Changing a minibinder against a Vibrio helicase

The starting design was a 72-residue minibinder aimed at the replicative DNA helicase of Vibrio, and the target sequence may cover just one domain of that protein. All structures and binding effects described here were computed, and none were measured.

Target sequence: MSTADHKYAFDDMKESNPGYITAFVQKANAYLENDIDDSWVEEMLDELLPKHPDNIDLLGVYVSLQGVAGMLCNTVDAYQKICNAEPTFENRFSLAEALVESVEFDLFSLGSGTPKDIVIQTSKKSIQQSLMITEELTKETTDNNWRSLIDECIERAHQIKSQLTVL

Starting binder: MSLHRYIFENFPNLSFEEFKRKAAKEEGVEDPDDPEYVEYAKTLFFKYLRYQRTVYIAEKLGGKKIKGFRLR

The predicted pose of the binder on its target:
């Protein structure tokens, strides 16, 4: 099914239809869960998210798209909003991971735009926030898989912290 | 499907050099050692490695438990 076909289907619903956003989110999440790689979800989200910037369900689609793209580095602000509304264990882990991913991307991109001293200052704050979150999460689980993931996030954050002291 | 995801799904655990040549072949690039292409390929390889971590997290948690990490 082409991007145009999906777009026409949702054009008939229009934003004035009650439940339009809910219908989009349900279909977008189904596409993502079934590994359907179609630009329609991103195109529709680009239209809807600026109009509803704090809609948690749209933000959920956004962070899922970023994860599929390998760009969780872009999701800090979205996960912060998600956590403010729904501070679940999973959402807080995702924010902590996104913070580390954001710093890893910024350090990978040094010399491509943002002044080095600004990158270092922002990265220190992001790593501190990630470590605060993961310290809390460690106390909240006994599941070995979760503990492994949290410990890996903590280890990456400490490696970055060391890297920042010698830049 | 994005290129870095396509390459990961078919050819996991590539070195940068292997990844660069696969990506060049898929995009029809004549000279994968051209400096401009090498810089582009480095960014694409970063996304490849980050996508690999996303899949790793999703698999470790049995699939679709976390937004952004739900792939299967």
């Amino acid at each position: 099914m082409s991007t145009a076909d999906h777009k026409y289907a949702f054009d008939d619903m229009k934003e004035s239809n009650p439940g339009y956003i809910t219908a989009f989110v349900q279909k977008a999440n189904a596409y993502l869960e079934n590994d359907i790689d179609d630009s329609w979800v991103e195109e529709m989200l680009d239209e809807l998210l600026p109009k509803h910037p704090d809609n948690i369900d749209l933000l959920g689609v956004y962070v899922s798209l970023q994860g599929v793209a390998g760009m969780l580095c872009n999701t800090v602000d979205a996960y912060q909003k998600i956590c403010n509304a729904e501070p679940t264990f999973e959402n807080r882990f995702s924010l902590a991971e996104a913070l580390v991913e954001s710093v890893e991307f910024d350090l990978f991109s040094l010399g491509s735009g943002t002044p080095k001293d600004i990158v270092i200052q922002t990265s220190k704050k992001s790593i501190q926030q990630s470590l605060m979150i993961t310290e809390e999460l460690t106390k909240e689980t006994t599941d070995n898989n979760w503990r492994s993931l949290i410990d890996e996030c903590i280890e990456r954050a400490h490696q970055i912290k060391s890297q920042l002291t010698v830049l | 499907m994005s290129l870095h995801r396509y390459i990961f799904e078919n050819f996991p655990n590539l070195s940068f050099e292997e990844f660069k040549r696969k990506a060049a072949k898929e995009e029809g690039v004549e000279d994968p050692d051209d400096p401009e292409y090498v810089e582009y390929a480095k960014t694409l390889f970063f996304k490849y490695l980050r996508y690999q971590r996303t899949v790793y997290i999703a698999e470790k948690l049995g699939g679709k438990k976390i937004k952004g990490f739900r792939l299967r």

The binder laid its third helix across a mostly helical surface. Near one end, its Lys42 and Phe46 rested on the target's Phe108. In the middle, its Arg50 and Arg53 formed salt bridges with the target's Glu97, Glu101, Glu104 and Glu152. Further along, its Tyr56, Ile57, Lys60 and Leu61 gathered around the target's Leu149. The binder's first helix reached the target's Asp35, Val68 and Ala69, and its C-terminal tail ran past the target's Gly60, Tyr79 and Glu90.

Each design below was made from the best one so far, called the reference, and compared with it. Changes always refer to binder positions.

Design 1. Predicted affinity following K67I turned out higher. In the binder's tail, Lys67 had rested on the target's Gly60 and made a backbone hydrogen bond to its Tyr79. Ile67 lay against the target's Glu33 instead, and the pose shifted. The binder's Arg50 gained a salt bridge to the target's Glu97, while its Phe69 moved onto the target's Gly67. Isoleucine cannot pair with a charge, so the benefit may have come from reseating the tail and helix. This design became the reference.

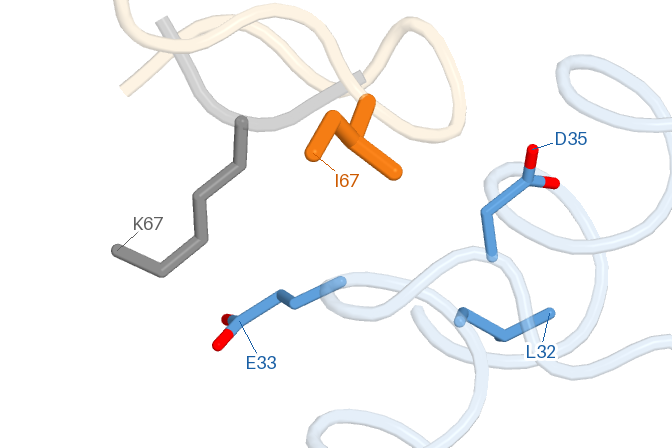
K67I near the target's Leu32, Glu33 and Asp35, with the old binder laid onto the new pose, the old side chain gray, the new one orange and target residues blue. In every panel, a dashed line is a polar contact in that particular model; a bond that most other predictions lack is treated as absent in the text.

Design 2. With R72F built in, the binder was predicted to be an essentially unchanged partner. Its last residue, Arg72, had only grazed the target's Glu90, and phenylalanine found no lasting contact. A loosely held chain end probably had little to lose by giving up its charge. The reference stayed as it was.

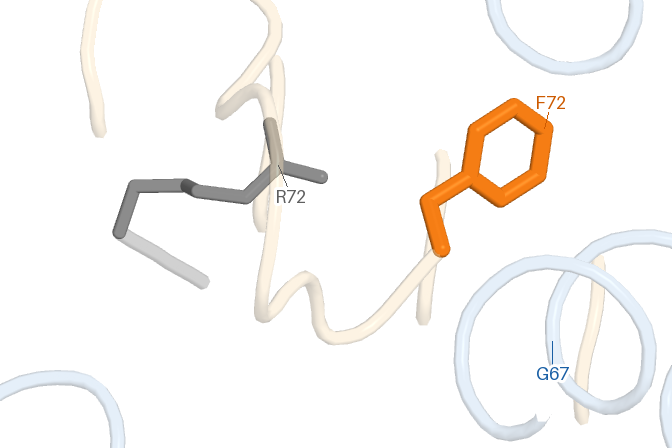
R72F and the target's Gly67, with the old binder laid onto the new pose.

Design 3. For F45Q, the predicted outcome was a large loss of affinity. Phe45, on the binder's third helix, had leaned on the target's Phe108, which glutamine did not hold. The pose shifted, and the binder's Phe16 also left that ring. A polar amide likely made a poor substitute in this aromatic cluster, and it may have weakened the binder's own packing too.

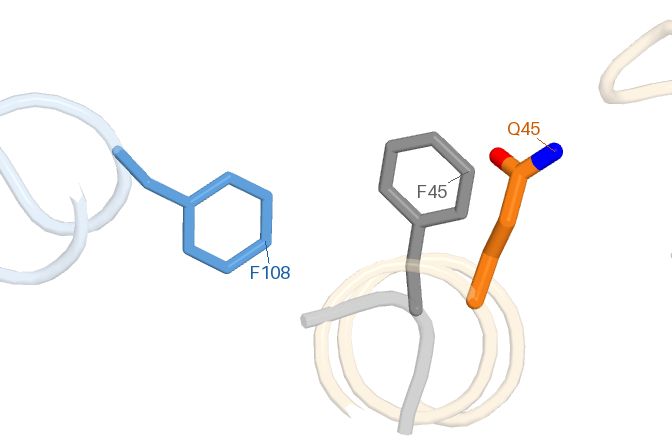
F45Q beside the target's Phe108.

Design 4. In the presence of L61F and F69D, modelled binding appeared about the same. At the end of the binder's third helix, Phe61 kept the leucine's contacts with the target's Trp146 and Leu149 and added Asn145. In the tail, Asp69 gave up the phenylalanine's place on the target's Gly67, touching its Leu72 and hydrogen bonding to its Tyr79. Both changes could have been harmless, or one could have offset the other. Neither was kept.

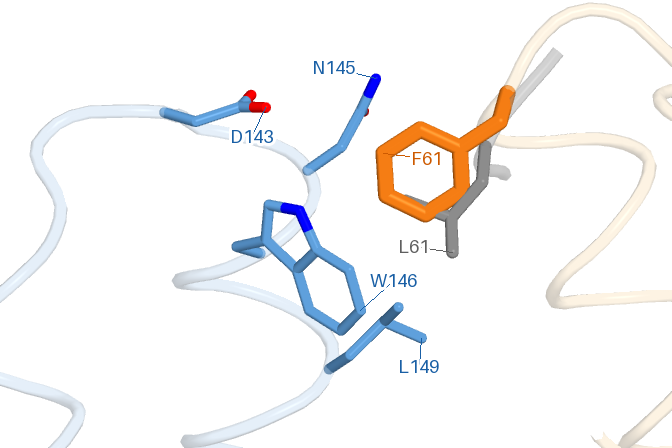
L61F among the target's Asp143, Asn145, Trp146 and Leu149.

Design 5. When it came to R5H, predicted binding got worse. Arg5, on the binder's first helix, had formed a salt bridge with the target's Asp35. Histidine instead settled against the target's Val68 and hydrogen bonded to its backbone. Being shorter and mostly uncharged, it probably could not make up for the lost ion pair.

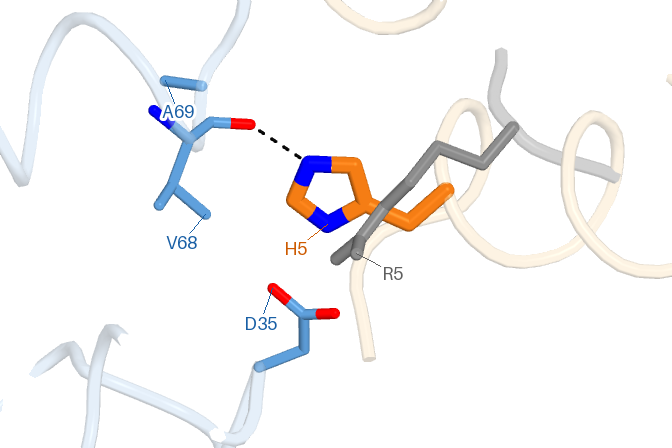
R5H near the target's Asp35, Val68 and Ala69.

Design 6. Computed affinity after R53N came out lower. From the binder's third helix, Arg53 had bridged the target's Glu97 and Glu152, despite lying near the like charge of the target's Arg156. Asparagine made hydrogen bonds to the target's Glu97 and Glu101 but lost Glu152. This acidic patch seemed to reward a long, positive side chain more than a short, neutral one.

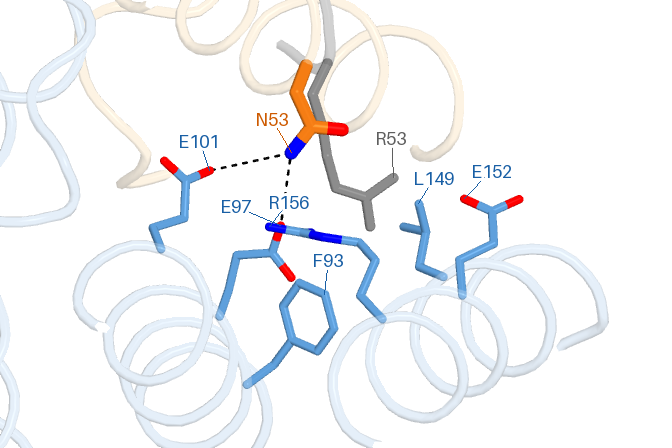
R53N among the target's Glu97, Glu101, Glu152 and Arg156.

Design 7. Given K42V, the binder was predicted to be a much looser partner. Lys42, on its third helix, had lain against the target's Phe108, and valine still touched that ring. Yet the pose shifted, and the binder's Arg5 lost its salt bridge to the target's Asp35. The local contact did not explain so large a drop. One possibility is that valine, which is branched close to the backbone, suited the helix poorly.

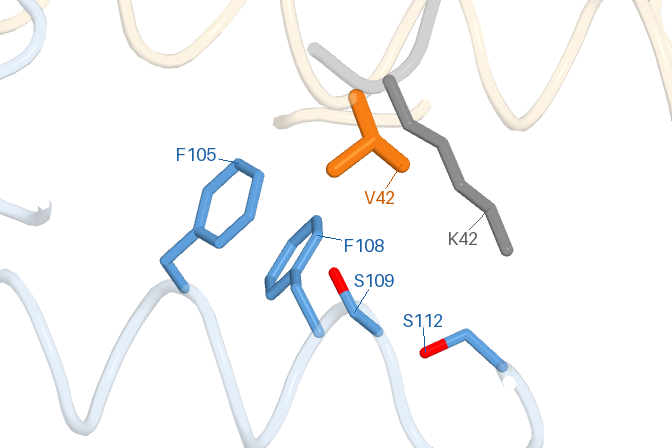
K42V near the target's Phe105, Phe108, Ser109 and Ser112.

Design 8. The prediction for R53K with K60Y was a steep loss of affinity. The complex had no reliable pose, so new contacts could not be read. In the reference, the binder's Arg53 had paired with the target's Glu97 and Glu152. Its Lys60, on the same helix, had lain against the target's Asn145 and Leu149 and hydrogen bonded to Asn145 and Ser148. Lysine lacks arginine's broad hydrogen-bonding head, and tyrosine is bulkier than lysine, so either change could have been responsible.

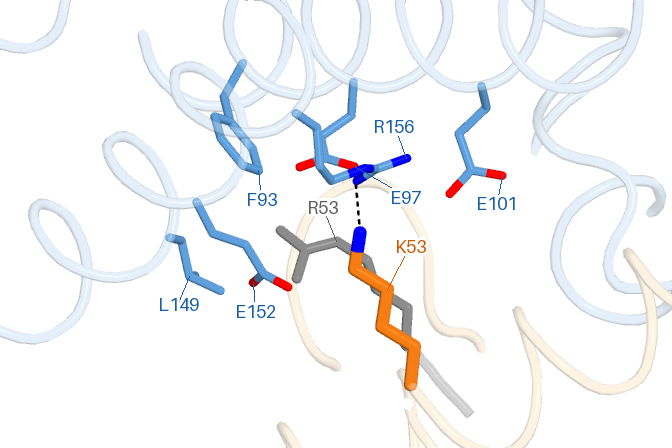
R53K with the target's Glu97, Glu101, Glu152 and Arg156.

Design 9. With L61Q present, modelled binding appeared diminished. The binder's Leu61 had nestled against the target's Trp146 and Leu149. Glutamine stayed on the tryptophan and even hydrogen bonded to it, but let go of the leucine. Since phenylalanine had kept both partners in design 4, this spot probably preferred nonpolar coverage to an extra hydrogen bond.

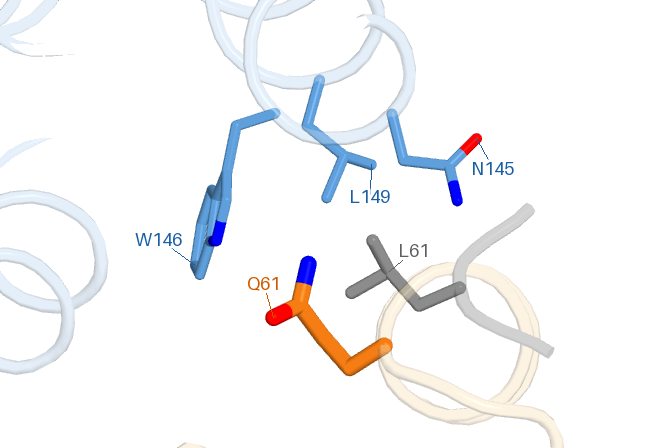
L61Q beside the target's Asn145, Trp146 and Leu149.

Design 10. As for F69I with R70I, predicted binding got weaker. In the binder's tail, Phe69 had covered the target's Gly67, and Arg70 had rested on its Val63. Ile69 moved to the target's Ser64, Ile70 found no stable partner, and the pose shifted. Neighboring branched residues may have constrained the tail awkwardly. Phe69 had been replaced without a net cost in design 4, so its loss alone was not a clear explanation.

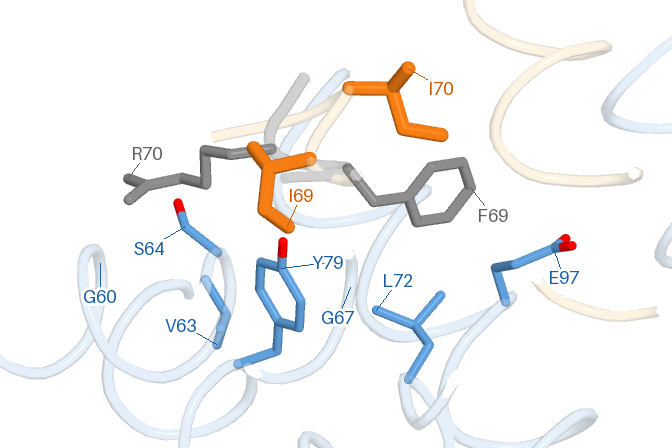
F69I and R70I near the target's Val63, Ser64, Gly67 and Leu72.

Design 11. Predicted affinity following F46Y and K47E turned out lower. On the binder's third helix, Phe46 had sat among the target's Cys73, Glu101, Glu104 and Phe105. Tyr46 lay against the target's Met71, Phe105 and Phe108 in a shifted pose. Glu47 kept the target's Met71 but lost the lysine's contacts with Ala69 and Gly70. The added hydroxyl may have fitted badly, or the acidic target may have disfavored the charge reversal.

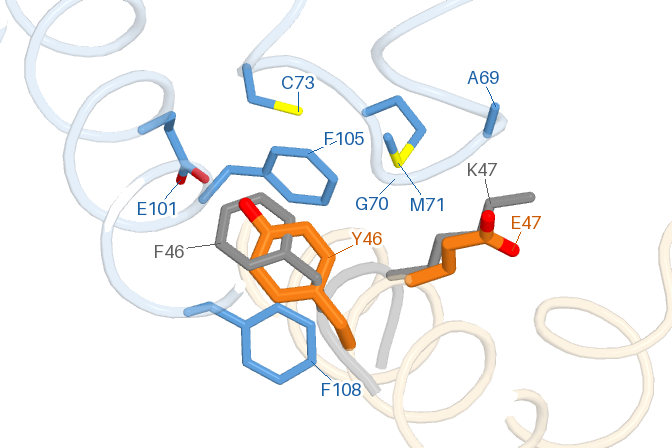
F46Y and K47E near the target's Ala69, Gly70, Met71, Phe105 and Phe108.

Design 12. Once H4S was introduced, the binder was expected to be a looser partner. His4, on its first helix, had only brushed the target's Ala69, and serine made no persistent contact. Losing so light a touch did not readily account for the result.

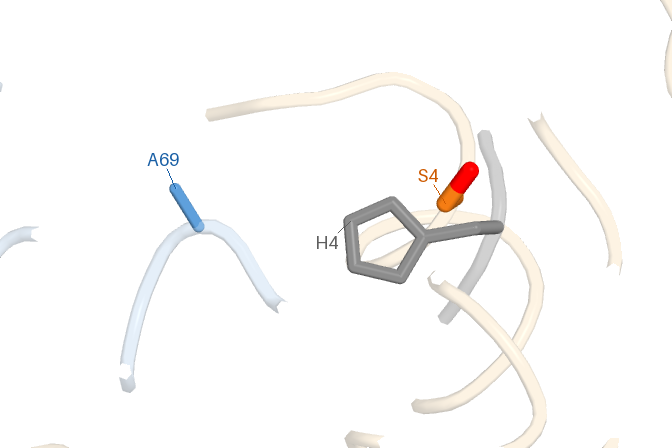
H4S near the target's Ala69.

Design 13. For H4R, the computed outcome was a loss of affinity. The binder's Arg4 did more than histidine had, resting on the target's Ala69 and hydrogen bonding to the backbone of its Val68. Elsewhere, the binder's Phe45 came off the target's Phe108. With smaller and larger replacements both faring worse, histidine may have suited this position in a way the contacts did not show.

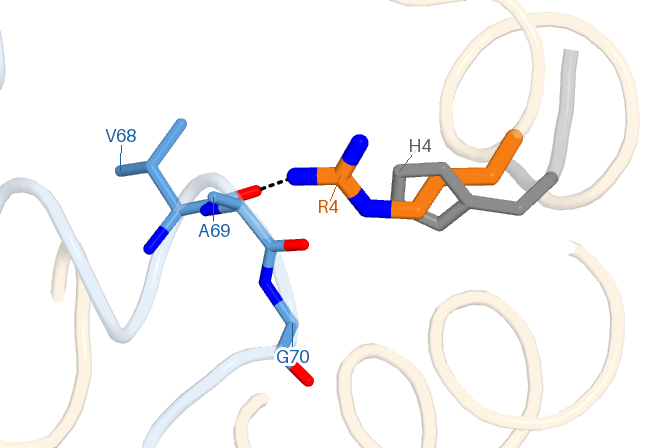
H4R beside the target's Val68, Ala69 and Gly70.

Design 14. In the presence of F46L and R53Q, predicted binding appeared greatly diminished. No dependable pose emerged. The changes removed the binder's ring beside the target's Phe105 and its charge between the target's Glu97 and Glu152. The result fitted the cost of neutralizing Arg53 in design 6, though the share due to each change was unknown.

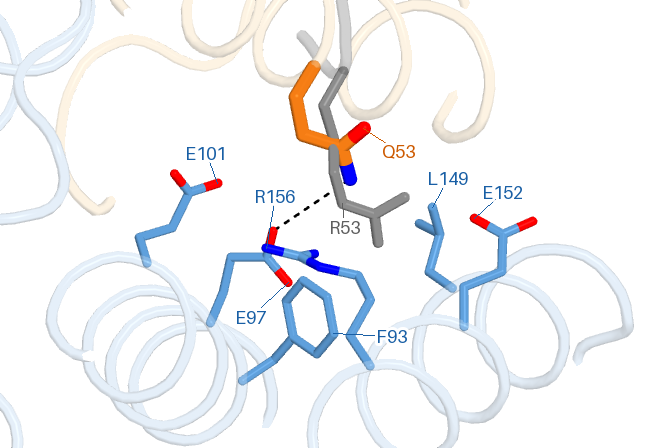
R53Q with the target's Glu97, Glu101, Glu152 and Arg156.

Design 15. When it came to R5H with E39S, modelled binding got worse. The binder lost the salt bridge from Arg5 to the target's Asp35, along with a hydrogen bond from Glu39, on its third helix, to the target's Ser112. Neither replacement kept a regular contact. R5H had already been unfavorable alone, so this said little about E39S.

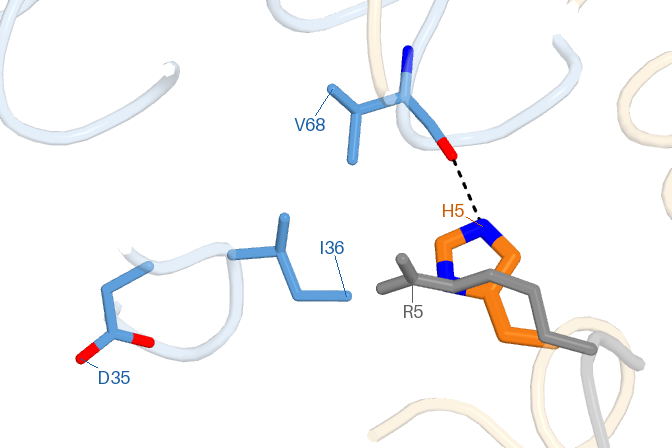
R5H near the target's Asp35, Ile36 and Val68.

Design 16. Computed affinity following L3K and R72F turned out higher. Position 3, on the binder's first helix, had no sustained target contact as leucine or lysine, and Phe72 only skimmed the target's Glu90, as arginine had. The binder's Arg5 now also lay against the target's Asp35, and its Ile67 moved from the target's Glu33 to Asn29. R72F alone had made little difference, which pointed to L3K or the combination. Lysine may have helped through longer-range attraction to the acidic target, but direct contacts did not explain the gain. This design became the reference.

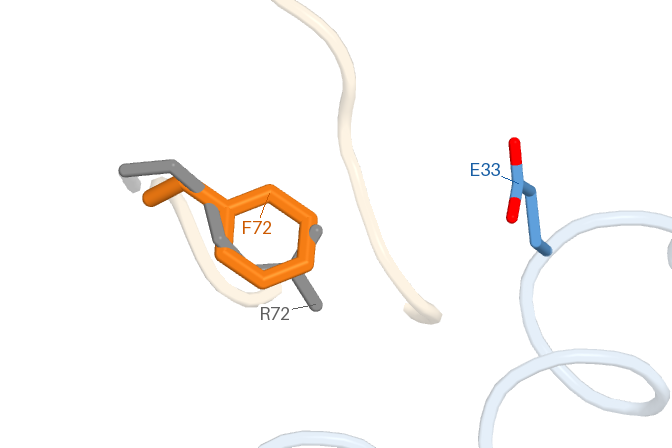
R72F and the target's Glu33.

Design 17. With Y6D built in, the binder was predicted to be a far looser partner. Neither tyrosine nor aspartate at this first-helix position held on to the target. Even so, the pose shifted, and the binder's Phe16 left the target's Phe108. The effect was presumably indirect: the tyrosine may have supported the binder's fold, or the new negative charge may have been unwelcome.

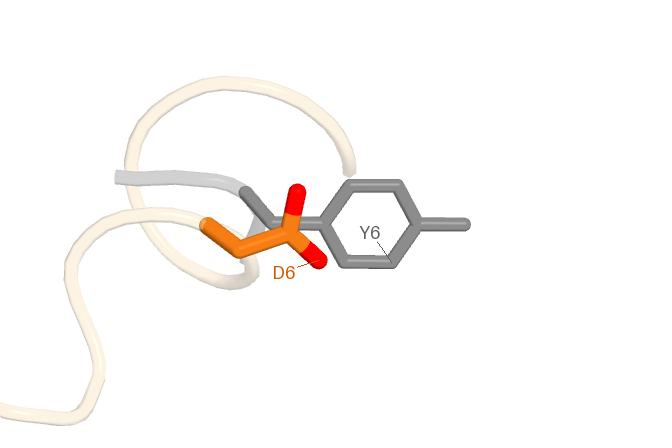
Y6D, with no target residue near enough to be drawn.

Design 18. For I66L, the predicted outcome was a large drop in affinity. In the binder's tail, Ile66 had just touched the target's Glu33, and leucine made no lasting contact. The pose shifted, the binder's Ile67 left the target's Asn29, and its Arg53 lost a hydrogen bond to the backbone of the target's Leu149. The two side chains differ only in branching, so the tail's position may have depended on isoleucine's shape.

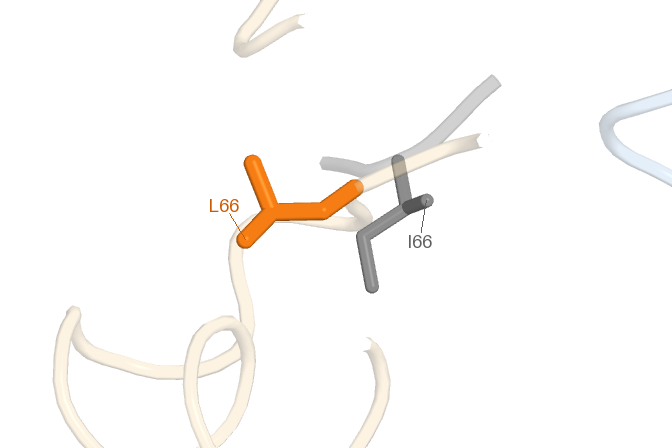
I66L, with no target residue within drawing range.

The best design overall was design 16, which carried K67I, L3K and R72F. Its predicted binding was far better than that of the starting design, and its interface was modelled with confidence.

Final binder: MSKHRYIFENFPNLSFEEFKRKAAKEEGVEDPDDPEYVEYAKTLFFKYLRYQRTVYIAEKLGGKKIIGFRLF

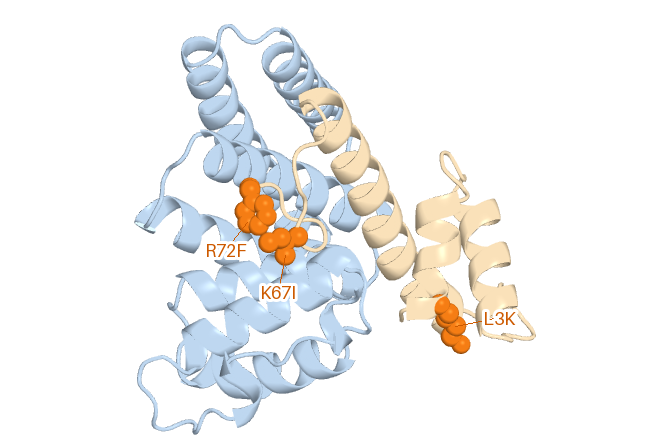
The whole final complex, with the target pale blue, the binder pale orange and the side chains that differ from the start as orange spheres.

Taken together, the predictions favored a binder whose third helix matched nonpolar patches at either end and an acidic patch between them. Around the target's Phe105 and Phe108, that meant the binder's Phe16 and Phe46 and the long side chain of Lys42. In the middle, it meant Arg50 facing the target's Glu101 and Arg53 bridging its Glu97 and Glu152. Around the target's Trp146 and Leu149, it meant the binder's Tyr56, Ile57, Lys60 and a nonpolar residue at 61.

At the edges, the predictions favored keeping the binder's His4 and its Arg5, which paired with the target's Asp35. They also favored isoleucine at binder positions 66 and 67, and lysine at 3, at least alongside Phe72. They went against glutamine at 45 or 61, valine at 42, aspartate at 6 and every tested design that replaced Arg53. Light contact was no guarantee that a position was free to change: the binder's Tyr6 and Ile66 had little or no hold on the target, yet replacing either was predicted to cost a great deal.